User: Which surface of the target, an archaeal TusA family sulfurtransferase, does this minibinder cover?

Target: MDASTMTTEASRPRTHGVVDTRGLLCPYPFIQAKLALESLPHGTTVEILTDSEATATSSIPILAERNGYTFTVTERGGVWRLLVTKP

Starting binder: SIERELRRLQRRFARLVREGRAESPEGRRVADRIMELLRRSAERSAEGVPFDRNGRPLVGEARSPDEARERMFRAMIEFRRVQDYDALPMLAAR

A model of the two together, with the target as the first chain:
């Protein structure tokens, strides 16, 4: 494993990528989150950024609940950050 | 103008989903138009392939534009069936 790969992984524990959906029109944030989670292996955590309250507090949480994903949500200044893990 | 058209089409698509007509010819034409306008309005390269904040493809790289369109269409229907959201945070503020 080269140093640049190790450096990237070491600076980002447990996340395999960030899906930044800020500025995208609904339902694009839901679509991107769904497709990302469906294609990643078990144990993968995806960070999702959204400026949509409905996406962060409803559609993605419901998607996670129905598929057995775990997640956390934090909010700062109108930006929600979801960390969604595929167990 | 794009925002006004998107608002109108999103309400129409939501109605078609509630009526069970999302997959009708009208439903597909409305969804195709919505997807086209979303691509034009996106500030990032969101033309059918999702990317992360650093520009790396996340998953599900579409093999063709038709595949990407169909995947988006199915996800749009699922979104409406699960949540019945027709609001676009920036453009559907009315």
């Amino acid at each position: 494993m080269d140093a640049s790969t190790m450096t990237t992984e070491a600076s980002r524990p447990r996340t395999h990528g960030v899906v930044d959906t800020r500025g995208l029109l609904c339902p694009y944030p839901f679509i991107q989150a769904k497709l990302a989670l469906e294609s990643l292996p078990h144990g993968t955590t995806v960070e999702i950024l959204t400026d949509s309250e409905a996406t962060a507090t409803s559609s993605i949480p419901i998607l996670a609940e129905r598929n057995g994903y775990t997640f956390t949500v934090t909010e700062r200044g109108g930006v929600w950050r979801l960390l969604v893990t595929k167990p | 103008s794009i925002e006004r058209e998107l608002r109108r089409l999103q309400r129409r698509f939501a109605r078609l989903v509630r009526e069970g007509r999302a997959e009708s010819p009208e439903g597909r034409r409305v969804a195709d138009r919505i997807m086209e306008l979303l691509r034009r309005s996106a500030e990032r390269s969101a033309e059918g392939v999702p990317f992360d904040r650093n520009g790396r493809p996340l998953v599900g790289e579409a093999r063709s534009p038709d595949e990407a369109r169909e995947r988006m269409f199915r996800a749009m229907i699922e979104f409406r069936r699960v949540q019945d959201y027709d609001a676009l945070p920036m453009l559907a503020a009315r």

Model: It covers a largely nonpolar loop, the following helix and part of another helix. All structures and binding effects here are computed rather than measured.

User: Would the binder bind better or worse after A46->G/F79->D?

Model: Worse, by prediction. Binder A46 has no steady contact, but F79 in helix 3 rests against target C26, P27, F30 and S59. A charge probably suits that patch poorly, though no reliable pose emerges and the swaps aren't separated.

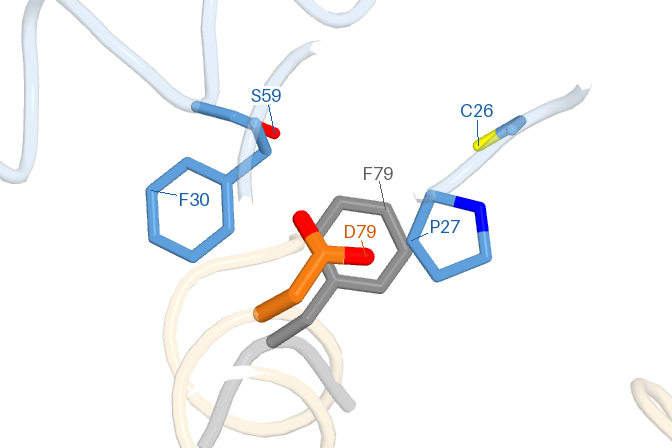
F79->D beside target C26, P27, F30 and S59, with the old side chain gray, the new orange and target residues blue. Each close-up shows one of several predicted models, with close polar atoms joined by dashes; the text counts only contacts that most of the models share.

User: What would you anticipate from R56->E?

Model: Essentially no change in predicted binding. The pose shifts, but this binder loop position makes no lasting contact with either charge.

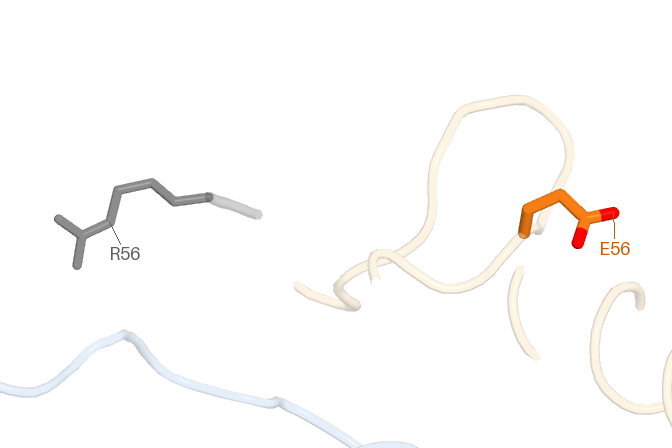
R56->E, with the old binder laid onto the new pose and no target residue nearby.

User: Does E78->Y weaken or strengthen the association?

Model: It is predicted to weaken it. E78 in binder helix 3 forms a salt bridge with target K34, which neutral tyrosine cannot replace. That may explain it, though the candidate's pose is uncertain.

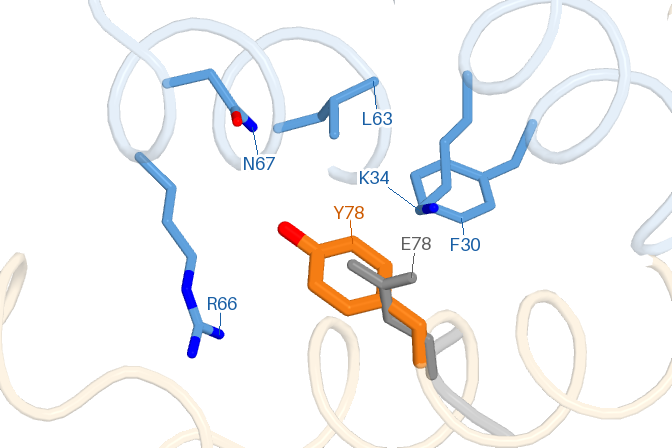
E78->Y among target F30, K34, L63, R66 and N67.

User: Give me a call on F79->N: keep, cut or indifferent?

Model: Cut; modelled binding worsens, with no dependable pose. Asparagine is uncharged, so losing the large nonpolar ring seems costly in itself.

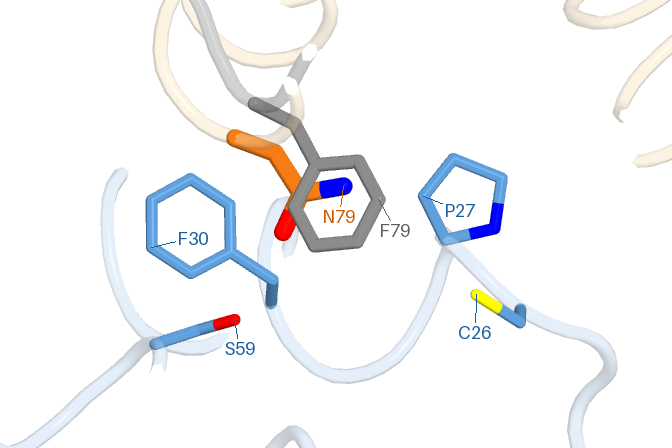
F79->N beside target C26, P27, F30 and S59.

User: Does L88->V bind more strongly than the current lead?

Model: No, it should match the starting design, which remains the current lead. The pose shifts, but neither side chain at this binder loop position steadily meets the target.

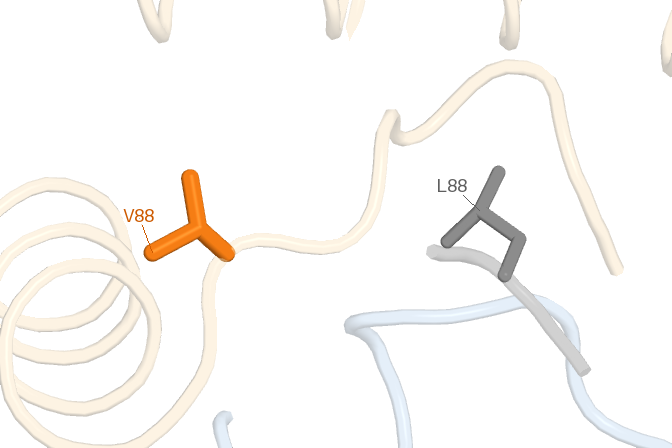
L88->V, with the old binder laid onto the new pose and no target residue nearby.

User: Better or worse after E61->G?

Model: Better in the prediction, making this the current lead. The binder's loop glutamate has no steady partner and glycine only grazes target S39, so contacts don't explain the gain.

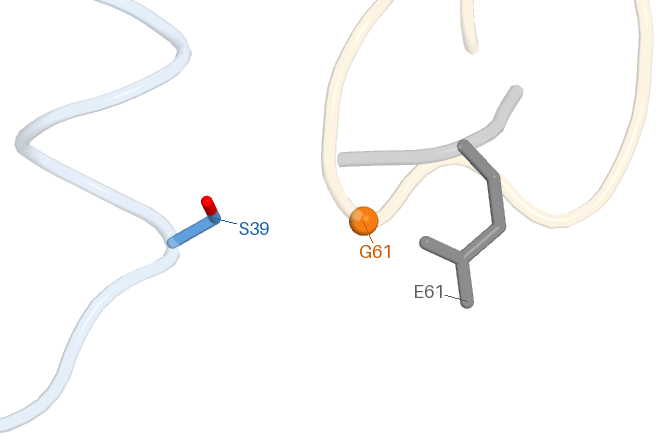
E61->G near target S39.

User: What would you expect from L38->V/Q83->K?

Model: A predicted decline. L38 in binder helix 2 lies against target L25, P27 and Y28, while the shorter valine reaches only Y28. The pose shifts, and the loop swap loses a faint touch on target S59, so either swap could contribute.

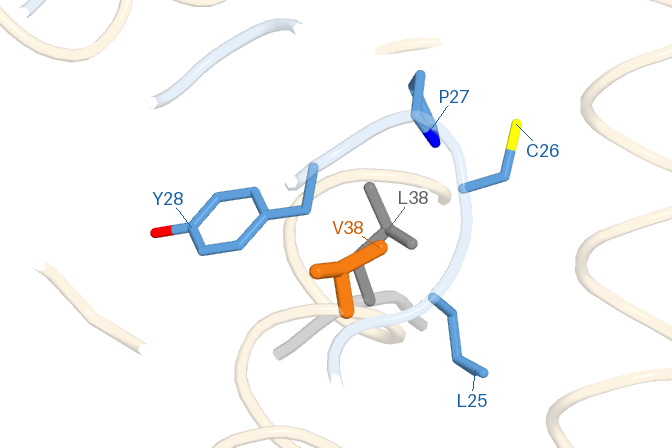
L38->V beside target L25, C26, P27 and Y28.

User: Does Q10->N weaken or strengthen binding?

Model: It strengthens computed binding and carries forward. Both amides, in binder helix 1, hydrogen-bond to the backbone of target C26, and asparagine gives up contact with target P27. Elsewhere, binder P50 gains target Q32 while binder V59 loses target L35, leaving the cause unclear.

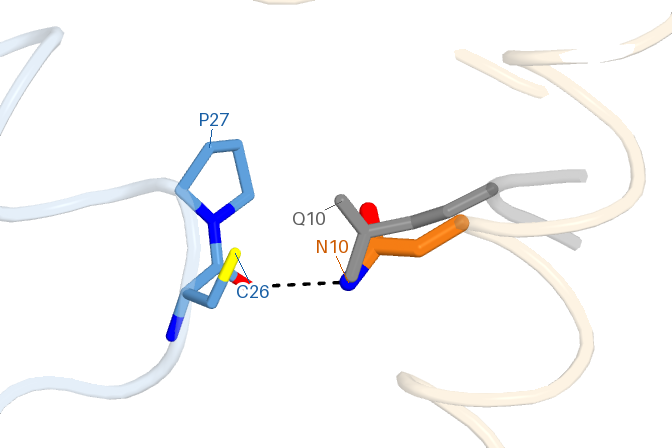
Q10->N beside target C26 and P27.

User: Your call on V82->D/L91->F?

Model: Keep both; predicted binding improves. V82 in binder helix 3 touches target F30, S59 and I62, whereas aspartate retains I62 and forms a salt bridge with target R66, as binder E78 now does too. Position 91 in binder helix 4 has no steady contact either way. Charge pairing is a plausible cause, but neither swap is isolated.

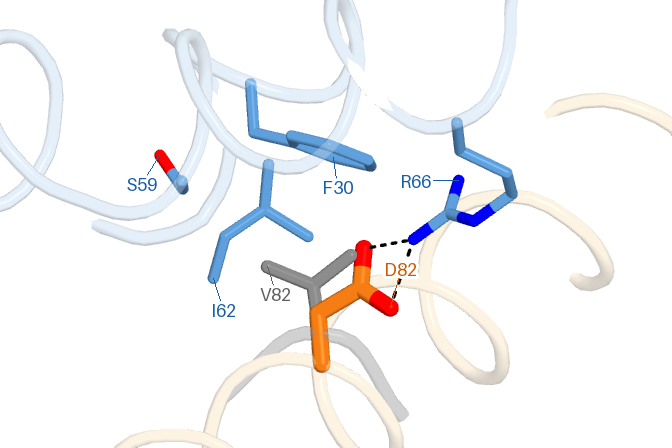
V82->D among target F30, S59, I62 and R66.

User: Does S41->V improve on the current lead?

Model: No, modelled binding weakens sharply. S41 in binder helix 2 sits against target L25; valine hardly meets it, and binder L6 loses it too. A branched side chain may fit poorly here.

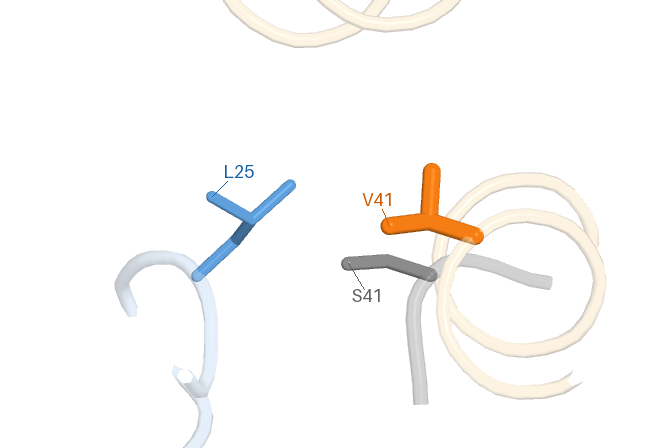
S41->V beside target L25.

User: Would binding be better or worse after R71->Q?

Model: Neither; it is expected to be similar. This position in binder helix 3 still touches target L35, and its lost salt bridge to target E38 appears dispensable.

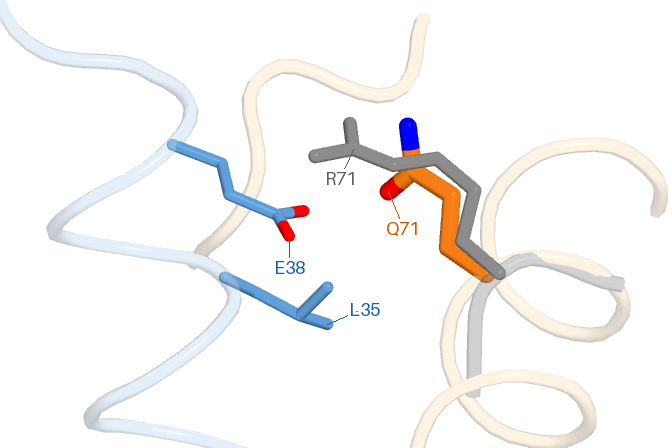
R71->Q beside target L35 and E38.

User: What do you anticipate for S41->V/D82->L?

Model: A large predicted decline. The pose shifts, and binder positions 38 and 41 lose target L25. Binder L82 touches target F30 and R66, but the salt bridges to R66 disappear. Since S41->V alone is very costly, leucine's share is unclear.

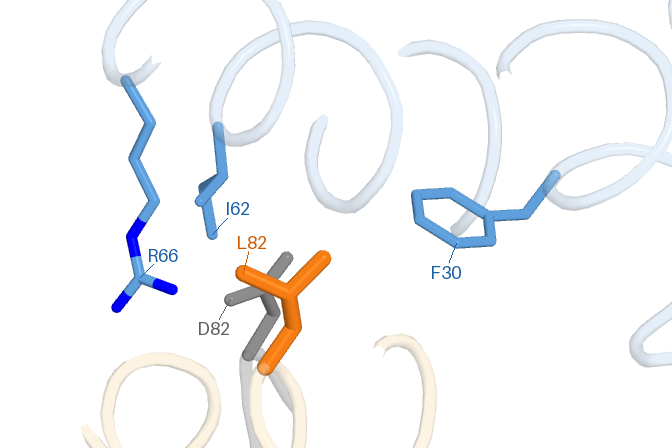
D82->L among target F30, I62 and R66.

User: Does F51->Y weaken or strengthen the association?

Model: Neither, as modelled, so the current lead stands. This binder loop residue trades contact with target Y28 for a backbone-to-backbone hydrogen bond with target V18, perhaps an even exchange.

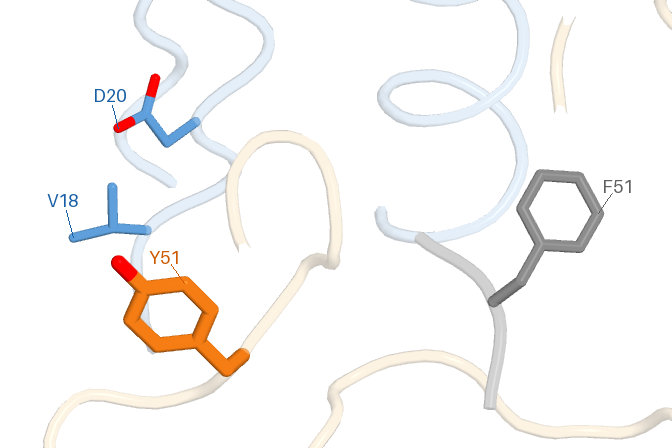
F51->Y near target V18 and D20, with the old binder laid onto the new pose.

User: Keep, cut or indifferent on F79->M?

Model: Cut; predicted binding is far worse. Methionine retains target P27 and F30 but loses C26 and S59, and binder E78 loses its bridge to target R66. A flexible nonpolar chain apparently cannot replace the broad, flat ring.

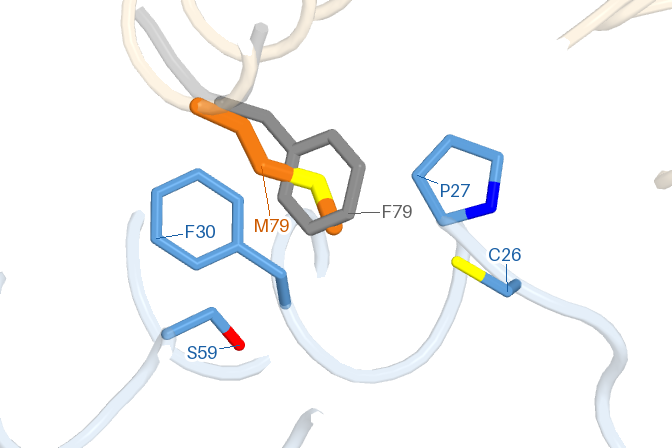
F79->M beside target C26, P27, F30 and S59.

User: Does S41->I/D86->L give stronger binding?

Model: No, computed binding falls steeply. The pose shifts, and binder positions 38 and 41 again lose target L25. In the binder's loop, L86 touches target S58 and I62 but lacks aspartate's hydrogen bond to S58. Branching at 41 is again suspect, though both swaps may matter.

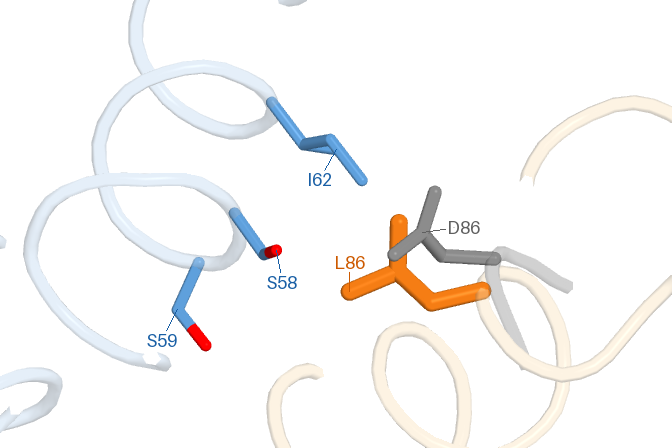
D86->L beside target S58, S59 and I62.

User: Better or worse after A75->L/F79->I?

Model: Far worse by prediction, with a different pose. In binder helix 3, L75 adds target L35 to alanine's partners I31 and K34, while binder I79 trades target C26 and S59 for I31. Losing the ring could account for this, so leucine's effect is unknown.

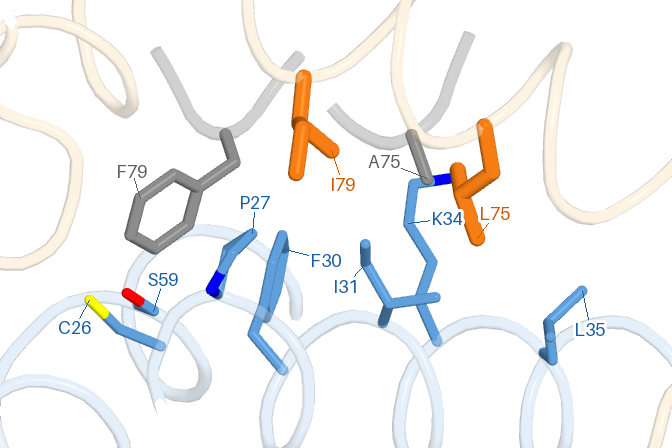
A75->L/F79->I among target C26, P27, F30, I31, K34, L35 and S59.

User: What would you expect from L6->D?

Model: A large drop in modelled binding. This position in binder helix 1 still touches target L25, but now sets a charge against a nonpolar side chain, which is probably unfavorable. Binder F51 and D86 also lose contacts.

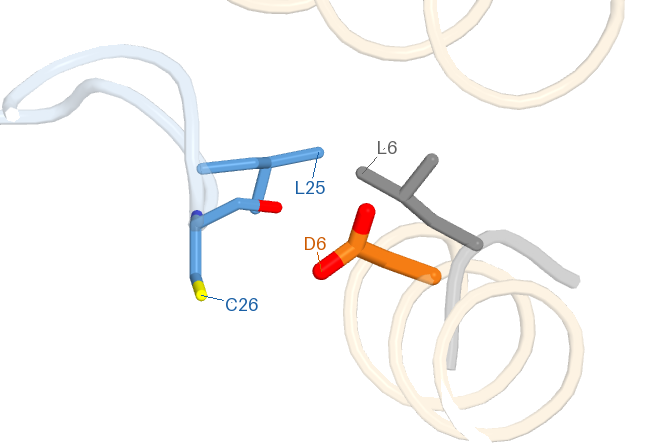
L6->D beside target L25 and C26.

User: Does E47->H/R80->F weaken or strengthen binding?

Model: It strengthens predicted binding, and both swaps stay. Binder loop residue E47 has no steady partner, whereas histidine lies against target D20 and R22 and hydrogen-bonds to R22. In binder helix 3, R80 only brushes target C26, while phenylalanine rests on target P27. Both may extend the interface, but the pose also shifts and the credit cannot be divided.

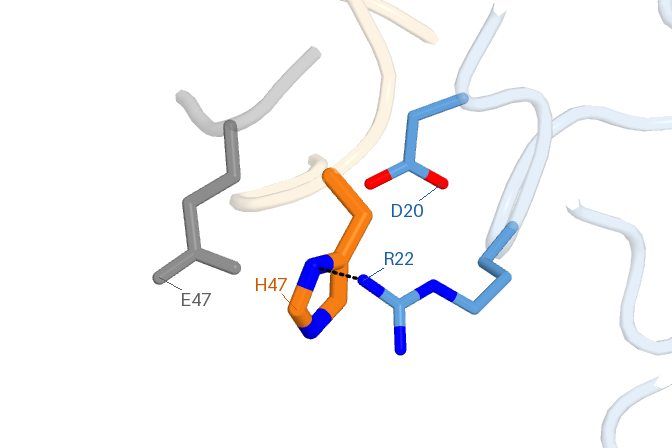
E47->H beside target D20 and R22.

User: Which candidate is best overall?

Model: The one carrying Q10->N/E47->H/E61->G/R80->F/V82->D/L91->F. It is predicted to bind far better than the start, with a confidently modelled interface.

Final binder: SIERELRRLNRRFARLVREGRAESPEGRRVADRIMELLRRSAERSAHGVPFDRNGRPLVGGARSPDEARERMFRAMIEFFRDQDYDALPMFAAR

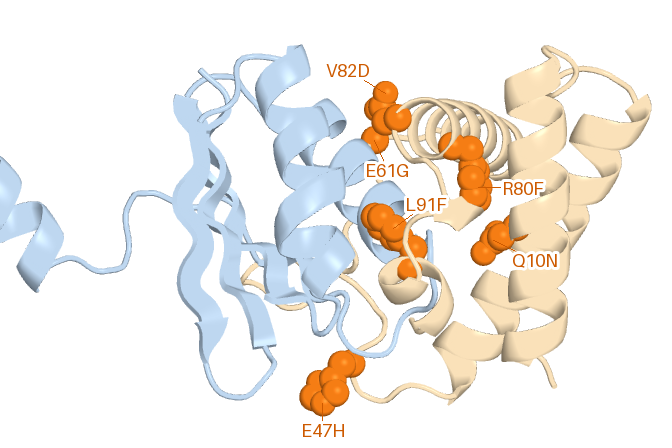
The final complex, with the target pale blue, the binder pale orange and side chains that differ from the start as orange spheres.

User: What does this target want from a binder?

Model: The predictions favor close nonpolar packing around target L25 through I31: phenylalanine at binder position 79, leucines at 6 and probably 38, and a small serine at 41. They also favor binder N10 at the backbone of target C26, and acidic binder residues 78 and 82 facing target K34 and R66. Binder H47 and F80 appear to widen the interface, though they, like D82, are supported only by paired swaps.

The predictions argue against replacing the binder's ring at 79, placing aspartate at 6, branching at 41 or trading the acid at 78 for tyrosine. Binder positions 51, 56, 71 and 88 appear to tolerate the swaps tried.